# Fitting an antibody to a helical face of a DsrE family protein

This site poses a problem of mixed chemistry. Glutamates, lysines and arginines lie among leucines and prolines on a largely helical surface, so a binder must cover nonpolar patches while accommodating the charges beside them. The target is a DsrE family protein from Candidatus Lambdaproteobacteria, possibly a single domain, and the binder is an antibody Fv.

Target sequence: MKLGILVVNGDQKNHLEGLARAALERGWSVKVFLNDDGVRLLEDPLLPELAQAGAGISFCETSARSLKIALEKVPRSLKRGTQLQHAMLHQFSDQIVVL

Starting Fv: VH: EVQLLESGGGLVQPGGSLRLSCAASGFDFKEYAMSWVRQAPGKGLEWVSAILGRLGLTYYADSVKGRFTISRDNSKNTLYLQMNSLRAEDTAVYYCVKDLKILGWYFDRDAPSWGRGTTVTVSS VL: QSVLTQPPSVSEAPGQRVTIACSGSSSDFEDKDVSWYQQLPGKAPTLLIYYNDKRPSGVSDRFSGSKSGTSASLAISGLQSEDEADYYCAASDDSRLSYVFGGGTKVTVL

Computed backbone of the complex, before any changes:
Amino acid sequence: MKLGILVVNGDQKNHLEGLARAALERGWSVKVFLNDDGVRLLEDPLLPELAQAGAGISFCETSARSLKIALEKVPRSLKRGTQLQHAMLHQFSDQIVVL
Amino acid sequence: EVQLLESGGGLVQPGGSLRLSCAASGFDFKEYAMSWVRQAPGKGLEWVSAILGRLGLTYYADSVKGRFTISRDNSKNTLYLQMNSLRAEDTAVYYCVKDLKILGWYFDRDAPSWGRGTTVTVSS
Amino acid sequence: QSVLTQPPSVSEAPGQRVTIACSGSSSDFEDKDVSWYQQLPGKAPTLLIYYNDKRPSGVSDRFSGSKSGTSASLAISGLQSEDEADYYCAASDDSRLSYVFGGGTKVTVL
């Protein structure tokens, strides 16, 4: 199963962890897109752990710049998304959860 | 202030076992990945193992894979390294390291913190 | 297995500038970010530089880093006796939790 998680609220860290962990434990493919306020999680230690556990992480660069996220502190290899990355989450996923 | 205090080092014969501990304080332990790094006498640094904070996934250098087991107890803020089948080349100072930044995600004033180390000597 | 190569030692007089090179052996080194650590005699290492050229808070601007192609460099300007230490470059692997240190460079202040 392919699960997409769209995070628009940066206060949803615990729900993101719970959903992503449960899906990864079941052997599902997981992608996470951080948008709007959700990009605040780029500064959270959970995100590198989820990426290492196999989740595909991407984020809206426009949202991150608007919230003045220190992008120099984020790996250059992390996918920086646009509307295309958001649309690709829908094409990838069998199910999408919005947080 | 971040504090990391390693213990459990000592003298052991080849083939023996030791368990290292690292007592952590001054930060939210469960949020951060932890690593062990060792330094043989007169030699450079060698990364040994890491364990993720919340997800708890574990990783090992090839030189120790199958012999060493990293673990953590988040309720006790303690990191462990179980070392089995010890060899002379495992002789080193072992450092506990908070957030070695293996994935390269850095934030201001969030540099990795290192303990003072504990010495393991494997000798006949 | 990745290898990071450093000169074994460098020396310079107080007040002068010293430069330490770090070379990667793998083809993907150009895409990796380099960190630098200082280890004073008998002490644990401390971070001086991350992301090739960034300094953590509290690290003197006498320390600077750069990276071009397959080589990274640490420079120490205004060399002082307290800078006598071993210096290590390091690089991470984004796809695996793996960290590689260079062999270390001893800096001696004459």
């Amino acid at each position: 199963m392919k699960l997409g998680i769209l995070v628009v609220n940066g206060d949803q860290k615990n729900h993101l962890e719970g959903l992503a962990r449960a899906a990864l434990e079941r052997g599902w493919s997981v992608k996470v897109f951080l948008n709007d306020d959700g990009v605040r999680l780029l500064e959270d230690p959970l995100l590198p752990e989820l990426a290492q556990a196999g989740a595909g992480i991407s984020f809206c660069e426009t949202s991150a710049r608007s919230l003045k996220i220190a992008l120099e502190k984020v790996p250059r290899s992390l996918k920086r998304g646009t509307q295309l990355q958001h649309a690709m989450l829908h094409q990838f996923s069998d199910q999408i959860v919005v947080l | 202030e971040v504090q990391l205090l390693e213990s459990g080092g000592g003298l052991v014969q080849p083939g023996g076992s030791l368990r290292l501990s690292c007592a952590a304080s001054g930060f939210d332990f469960k949020e951060y990945a932890m690593s062990w790094v060792r330094q043989a006498p007169g030699k450079g640094l060698e990364w040994v193992s890491a364990i993720l904070g919340r997800l708890g996934l574990t990783y090992y250098a090839d030189s120790v894979k199958g012999r060493f087991t990293i673990s953590r107890d988040n309720s006790k803020n303690t990191l462990y390294l179980q070392m089995n089948s010890l060899r002379a080349e495992d002789t080193a100072v072992y450092y506990c390291v908070k957030d070695l930044k293996i994935l390269g995600w850095y934030f201001d004033r969030d540099a990795p913190s290192w303990g003072r180390g504990t010495t393991v000597t494997v000798s006949s | 297995q990745s290898v990071l190569t450093q000169p074994p030692s460098v020396s310079e007089a107080p007040g002068q500038r010293v430069t330490i090179a770090c070379s990667g052996s793998s083809s993907d080194f150009e895409d990796k970010d380099v960190s630098w650590y200082q280890q004073l005699p008998g002490k644990a290492p401390t971070l001086l530089i991350y992301y090739n050229d960034k300094r953590p808070s509290g690290v003197s601007d006498r320390f600077s880093g750069s990276k071009s192609g397959t080589s990274a460099s640490l420079a120490i300007s205004g060399l002082q006796s307290e800078d006598e230490a071993d210096y290590y470059c390091a690089a991470s692997d984004d796809s695996r939790l793996s960290y590689v240190f260079g062999g270390g460079t001893k800096v001696t202040v004459l």

All structures and binding effects here are computed, not measured. Numbering is sequential along each chain, not by an antibody scheme. Each mutant is compared with the parent, the best design so far.

## Mutant 1

The mutations are heavy-chain Arg54→Tyr/Leu57→Phe and light-chain Asp94→Gly. Arg54 salt-bridges target Glu17 but lies near the like-charged Lys13, Leu57 contacts target Ala53, and Asp94 grazes target Gln52.

The combination is predicted to be advantageous and becomes the parent. Tyr54 hydrogen-bonds to target Lys13 and packs against Glu17, Pro45, Leu46 and Glu49. Phe57 extends to target Arg21, Leu24 and Glu25, while Gly94 makes no steady contact. Broader packing and relief of repulsion probably both contribute.

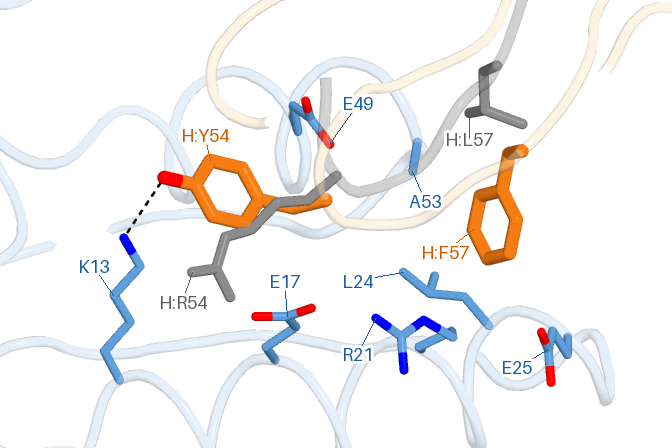
Heavy-chain Arg54→Tyr/Leu57→Phe near target Lys13, Glu17, Leu24 and Glu49, with old side chains gray, new ones orange and target residues blue. Throughout, dashed lines are the polar contacts of just the one model drawn; the discussion ignores those that don't recur across predictions.

## Mutant 2

Heavy-chain Glu31→Asp/Tyr54→Arg/Phe57→Ile shortens a residue resting on target Pro45 and replaces both new rings.

This is expected to hurt, and the parent stays. Asp31 still contacts target Pro45. Arg54 regains its salt bridge but also its repulsive neighbor, and Ile57 reaches only target Ala53. The salt bridge apparently cannot repay the lost packing.

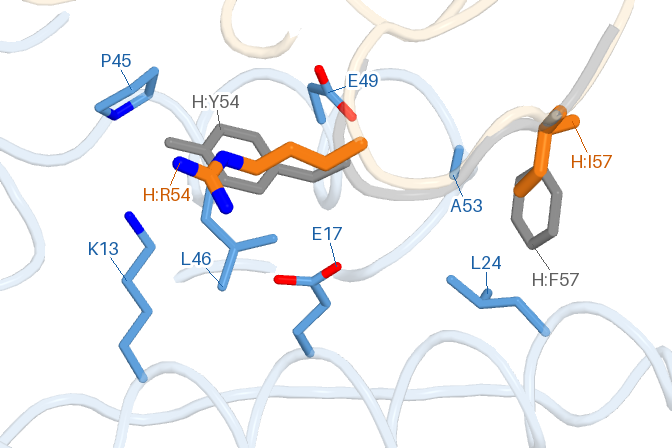
Heavy-chain Tyr54→Arg/Phe57→Ile with target Lys13, Glu17, Leu24 and Ala53.

## Mutant 3

Next come heavy-chain Leu55→Val/Tyr59→Thr and light-chain Leu97→Ser. Leu55 nestles against target Arg21, Glu49 and Leu50, Tyr59 brushes target Gln52 and Ala53, and Leu97 rests on Gln52.

The set is predicted to be severely damaging and is dropped. No reliable binding geometry emerges. Shrinking three side chains may remove too much support, but their separate roles cannot be read.

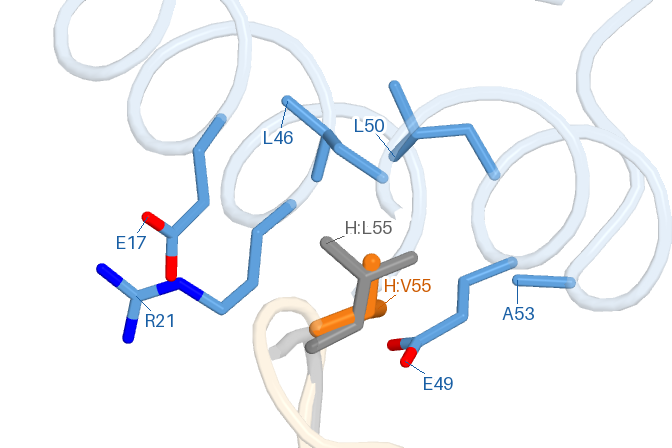
Heavy-chain Leu55→Val with target Arg21, Glu49 and Leu50.

## Mutant 4

Heavy-chain Lys101→Leu and light-chain Lys32→Leu remove two positive charges. Lys101 only skims target Gln52, and Lys32 has no steady partner.

The pair is expected to help and is carried forward. Neither leucine makes steady contact, although heavy-chain Leu103 gains target Glu49 and heavy-chain Phe107 gains target Asp44. The contacts offer no direct explanation; the loops may simply settle differently.

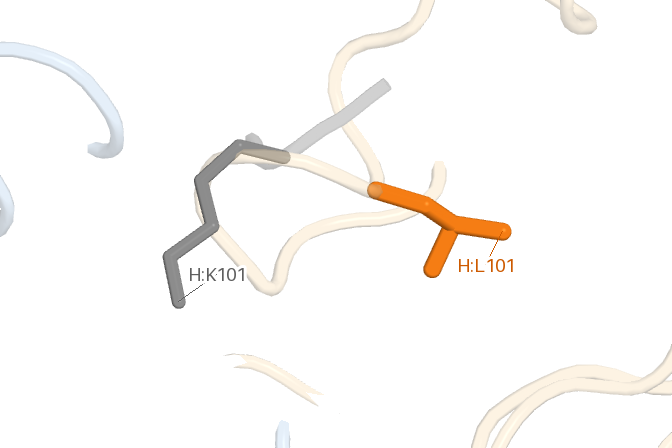
Heavy-chain Lys101→Leu, with the old binder overlaid on the new pose and no target residue near enough to draw.

## Mutant 5

Heavy-chain Tyr54→Arg/Phe57→Leu/Leu101→Lys restores three starting residues. Tyr54 spans target Lys13 to Glu49, Phe57 covers target Leu24, Glu25 and Ala53, and Leu101 makes no steady contact.

The reversion is predicted to be strongly damaging. Arg54 again sits near target Lys13, Leu57 keeps only Ala53, and Lys101 finds no partner. The loss exceeds that of mutant 2, plausibly because part of mutant 4 is undone too.

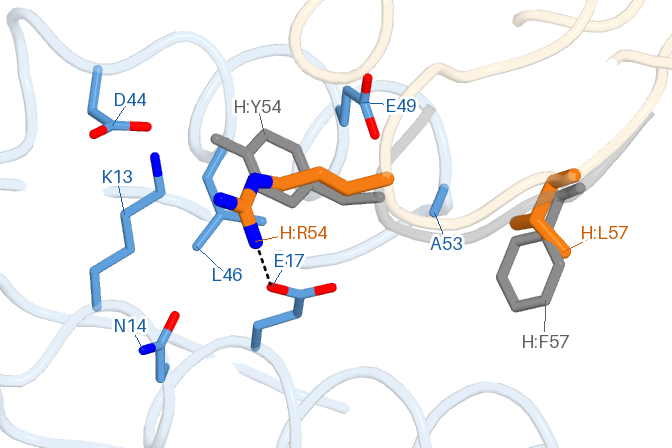
Heavy-chain Tyr54→Arg/Phe57→Leu with target Lys13, Glu17 and Ala53.

## Mutant 6

Heavy-chain Tyr54→Gly/Phe57→Leu alters the same rings, while light-chain Leu97→Pro replaces a residue whose backbone hydrogen-bonds to target Gln52.

These mutations are expected to hurt. Gly54 retains only backbone bonds to target Arg21 and Glu49, Leu57 contacts just Ala53, and Pro97 trades the hydrogen bond for packing. No arginine is introduced, so lost surface coverage looks costly even without that repulsion.

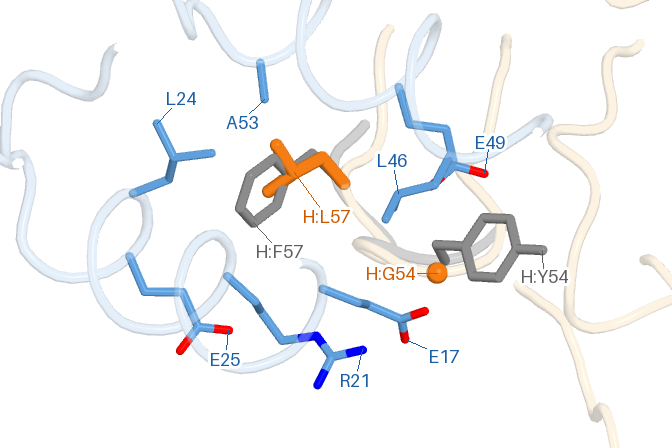
Heavy-chain Tyr54→Gly/Phe57→Leu with target Arg21, Leu24, Glu49 and Ala53.

## Mutant 7

Here heavy-chain Phe107→Tyr accompanies light-chain Arg96→Ser. Phe107 lies across target Glu43, Asp44, Pro45 and Pro48, whereas Arg96 has no steady contact.

The prediction is that the pair is damaging. Tyr107 gains hydrogen bonds to the backbone of target Leu42 and Asp44 but loses Pro45, and Ser96 remains unengaged. The new bonds may not repay the cost of burying a hydroxyl, though the serine could also be responsible.

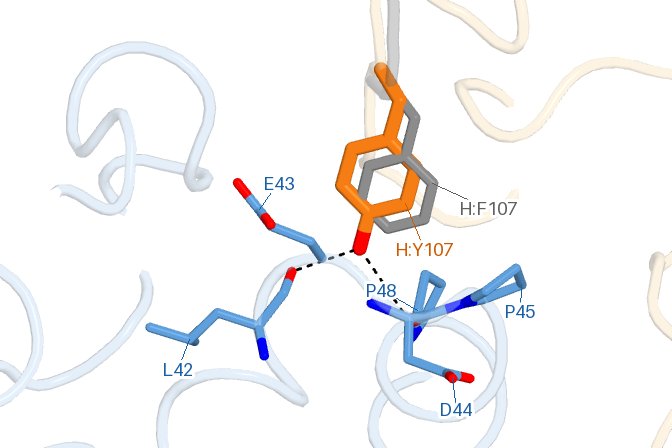
Heavy-chain Phe107→Tyr with target Leu42, Asp44 and Pro45.

## Mutant 8

Heavy-chain Leu55→Ile is combined with light-chain Asp33→Met/Asn52→Tyr. Leu55 packs on target Arg21, Glu49 and Leu50. Asp33 hydrogen-bonds to the backbone of target Arg76, which Asn52 just brushes.

This combination is expected to hurt. Ile55 keeps its neighbors and adds target Ala53, Met33 merely packs against Arg76, and Tyr52 stays marginal. Losing an acid beside the arginine is a plausible cause, as is a poorer fit of the isoleucine.

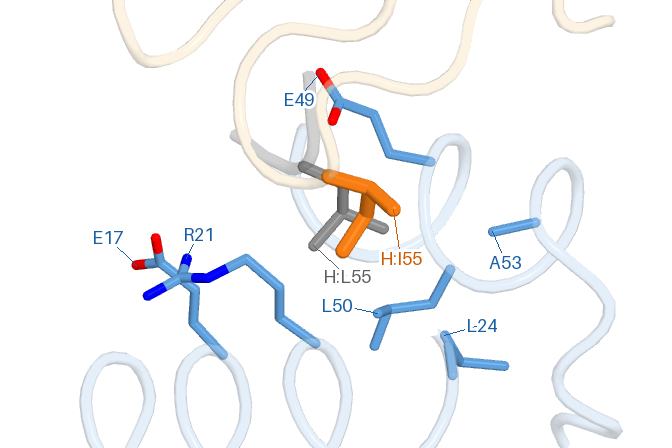
Heavy-chain Leu55→Ile with target Arg21, Glu49, Leu50 and Ala53.

## Mutant 9

The mutations are heavy-chain Leu103→Tyr/Phe107→Lys and light-chain Asp33→Tyr. Leu103 contacts target Pro48, Glu49 and Gln52, Phe107 covers target Glu43 through Pro45 and Pro48, and Asp33 holds the target Arg76 backbone.

Together they are predicted to be damaging, and mutant 4 remains the parent. The Fv shifts, both tyrosines make only glancing contact, and Lys107 approaches target Lys73. Weaker packing and a new repulsion probably combine.

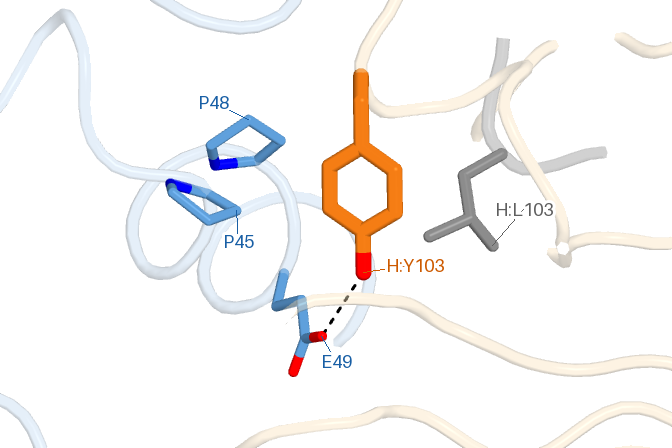
Heavy-chain Leu103→Tyr with target Pro45, Pro48 and Glu49, the old binder overlaid on the new pose.

## Mutant 10

Heavy-chain Leu103→Ile/Trp105→Arg/Phe107→Tyr changes three CDR-H3 residues that all contact target Pro48. Trp105 also packs against target Leu47, Pro75 and Leu78.

The trio is predicted to be advantageous and becomes the parent. The Fv repositions: Ile103 loses steady contact, Arg105 hydrogen-bonds to the target Pro45 backbone, and Tyr107 bonds to target Glu43. Heavy-chain Leu101 now reaches target Gln52. Since Tyr107 also appears in mutant 7, the benefit likely belongs to the loop's new arrangement as a whole.

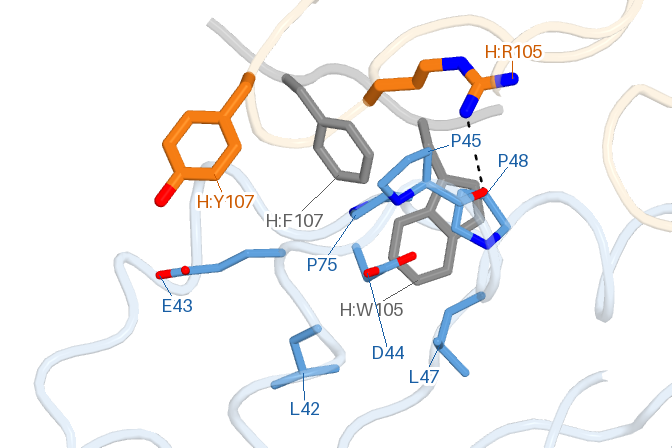
Heavy-chain Trp105→Arg/Phe107→Tyr with target Glu43, Pro45, Pro48 and Pro75.

## Mutant 11

Heavy-chain Leu101→Arg/Tyr106→Arg/Arg109→Phe alters the same loop. Leu101 contacts target Gln52. Tyr106 packs against target Glu43, Ile69, Ala70, Lys73 and Val74 and bonds to the Ala70 backbone, while Arg109 bonds to the Lys73 backbone.

This is expected to hurt badly. None of the replacements holds a steady contact, and heavy-chain Tyr107 loses target Glu43. Much of the loop's grip seems to be gone.

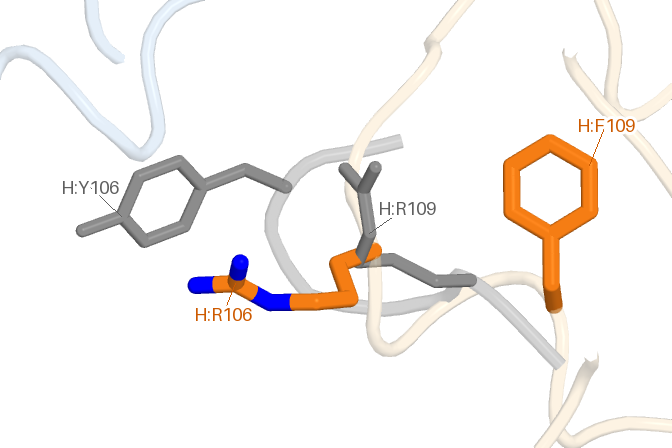
Heavy-chain Tyr106→Arg/Arg109→Phe, with the old binder overlaid on the new pose and no target residue close enough to show.

## Mutant 12

Heavy-chain Tyr54→His/Gly104→Ser/Tyr106→Phe touches two loops. Tyr54 hydrogen-bonds to target Lys13, Gly104 skims target Lys73 and Pro75, and Tyr106 bonds to the target Ala70 backbone.

Though conservative, the mutations are predicted to be damaging. His54 bonds to target Glu17 but loses Lys13 and Pro45, and Ser104 makes no steady contact. Phe106 keeps most of its packing but loses target Ala70. Both tyrosine hydroxyls may therefore matter.

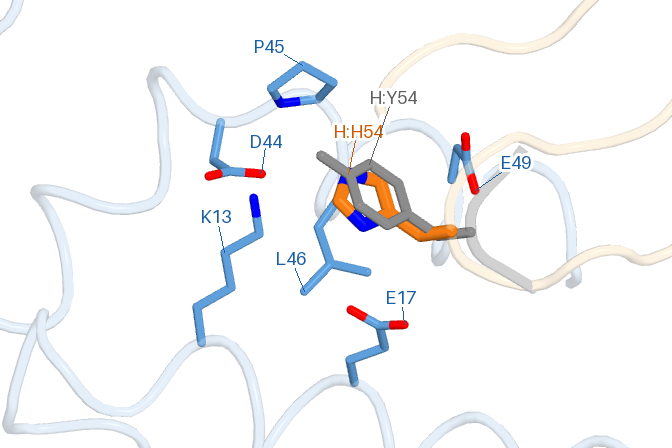
Heavy-chain Tyr54→His with target Lys13, Glu17 and Pro45.

## Mutant 13

Heavy-chain Leu52→Tyr/Tyr54→His changes two residues that pack against target Glu49.

The pair is expected to hurt greatly, and the complex cannot be modelled with confidence. His54 allows a defined pose in mutant 12, so suspicion falls on Tyr52, perhaps too bulky here.

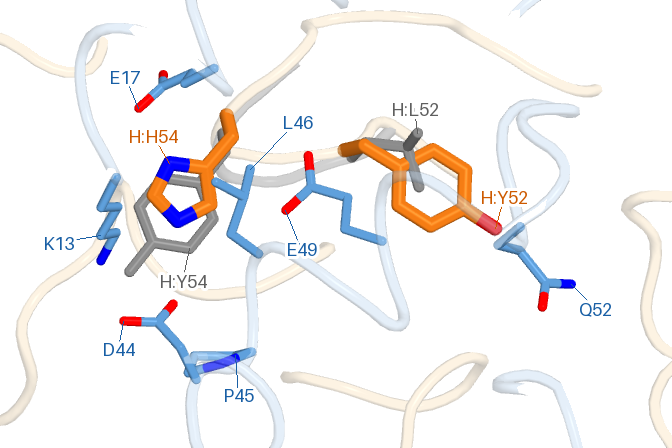
Heavy-chain Leu52→Tyr/Tyr54→His with target Lys13, Glu49 and Gln52.

## Mutant 14

In heavy-chain Phe57→Leu/Arg105→Ser, the outgoing ring covers target Arg21, Leu24, Glu25 and Ala53, and the arginine bonds to the target Pro45 backbone.

The change is predicted to be damaging. Leu57 again keeps only target Ala53, and Ser105 just grazes target Lys73 and Pro75. Both replacements seem too short to reach the former partners.

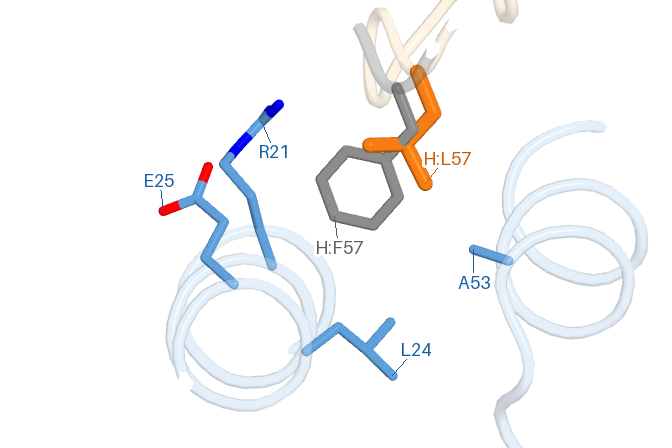
Heavy-chain Phe57→Leu with target Arg21, Leu24, Glu25 and Ala53.

## Mutant 15

Heavy-chain Tyr54→Gly/Ile102→Asn is joined by light-chain Tyr99→Phe. Tyr54 packs from target Lys13 to Glu49, Ile102 lies on target Pro48, Glu49 and Gln52, and Tyr99 has no steady contact.

This set is expected to hurt severely. Gly54 keeps only backbone bonds, and neither Asn102 nor Phe99 engages the target. Removing packing at two points around target Glu49 probably explains the size of the loss.

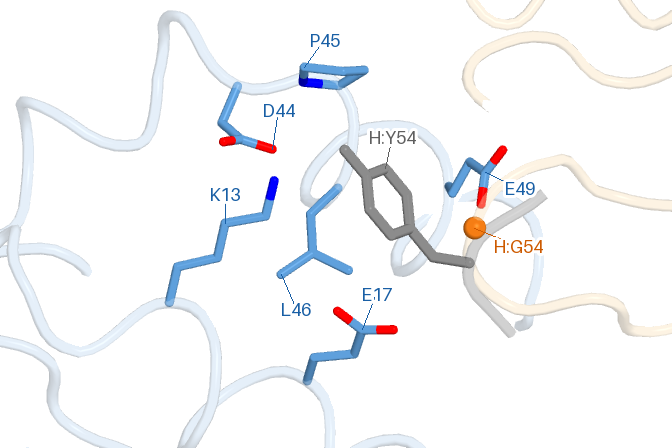
Heavy-chain Tyr54→Gly with target Lys13, Pro45, Leu46 and Glu49.

## Mutant 16

Heavy-chain Arg105→Leu comes with light-chain Asp33→Ser/Tyr51→Phe. Arg105 bonds to the target Pro45 backbone, Asp33 salt-bridges target Arg76, and Tyr51 bonds to that arginine's backbone.

The mutations are predicted to be highly damaging. The Fv moves, Leu105 packs on target Pro45 and Pro75, and both light-chain positions release Arg76. Nonpolar contact apparently cannot replace three polar anchors.

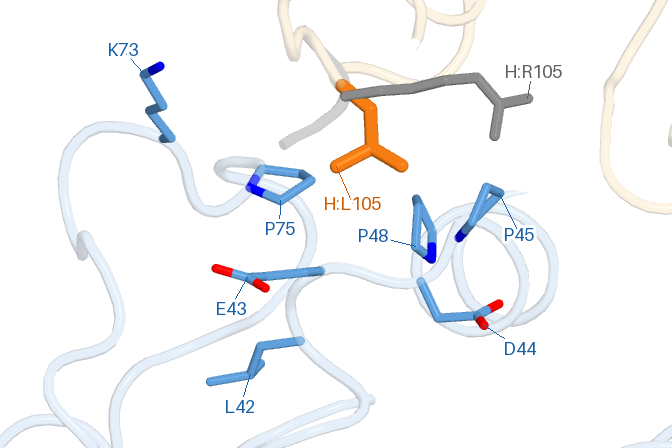
Heavy-chain Arg105→Leu with target Pro45, Lys73 and Pro75.

## The resulting design

Mutant 10 is the best overall, with a confidently modelled interface and predicted binding far better than the start. It carries heavy-chain Arg54→Tyr/Leu57→Phe/Lys101→Leu/Leu103→Ile/Trp105→Arg/Phe107→Tyr and light-chain Lys32→Leu/Asp94→Gly.

Final Fv: VH: EVQLLESGGGLVQPGGSLRLSCAASGFDFKEYAMSWVRQAPGKGLEWVSAILGYLGFTYYADSVKGRFTISRDNSKNTLYLQMNSLRAEDTAVYYCVKDLLIIGRYYDRDAPSWGRGTTVTVSS VL: QSVLTQPPSVSEAPGQRVTIACSGSSSDFEDLDVSWYQQLPGKAPTLLIYYNDKRPSGVSDRFSGSKSGTSASLAISGLQSEDEADYYCAASDGSRLSYVFGGGTKVTVL

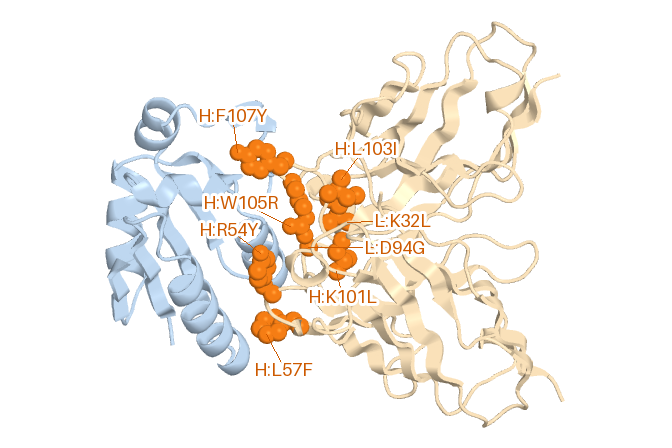
The final complex, with the target pale blue, the binder pale orange and side chains that differ from the start as orange spheres.

## What this target wants

No mutation is tested alone, so individual preferences are inferences. In heavy-chain CDR-H2, the predictions favor Tyr54 bonding to target Lys13 and Phe57 covering target Leu24 and its neighbors, with leucines at 52 and 55 against target Glu49.

In heavy-chain CDR-H3, they favor aliphatic residues at 101 and 102 against target Gln52 and Pro48, and Tyr106 among target Ile69, Ala70 and Val74. Arg105 and Arg109 supply hydrogen bonds to the target backbone, while Tyr107 is favored only alongside Ile103 and Arg105. On the light chain, acidic Asp33 and hydroxyl-bearing Tyr51 suit target Arg76.

The predictions disfavor positive charge at heavy-chain 54, 101 and 107, added bulk at heavy-chain 52, smaller replacements for the CDR-H2 rings, and loss of the polar groups that hold the target's backbone and Arg76.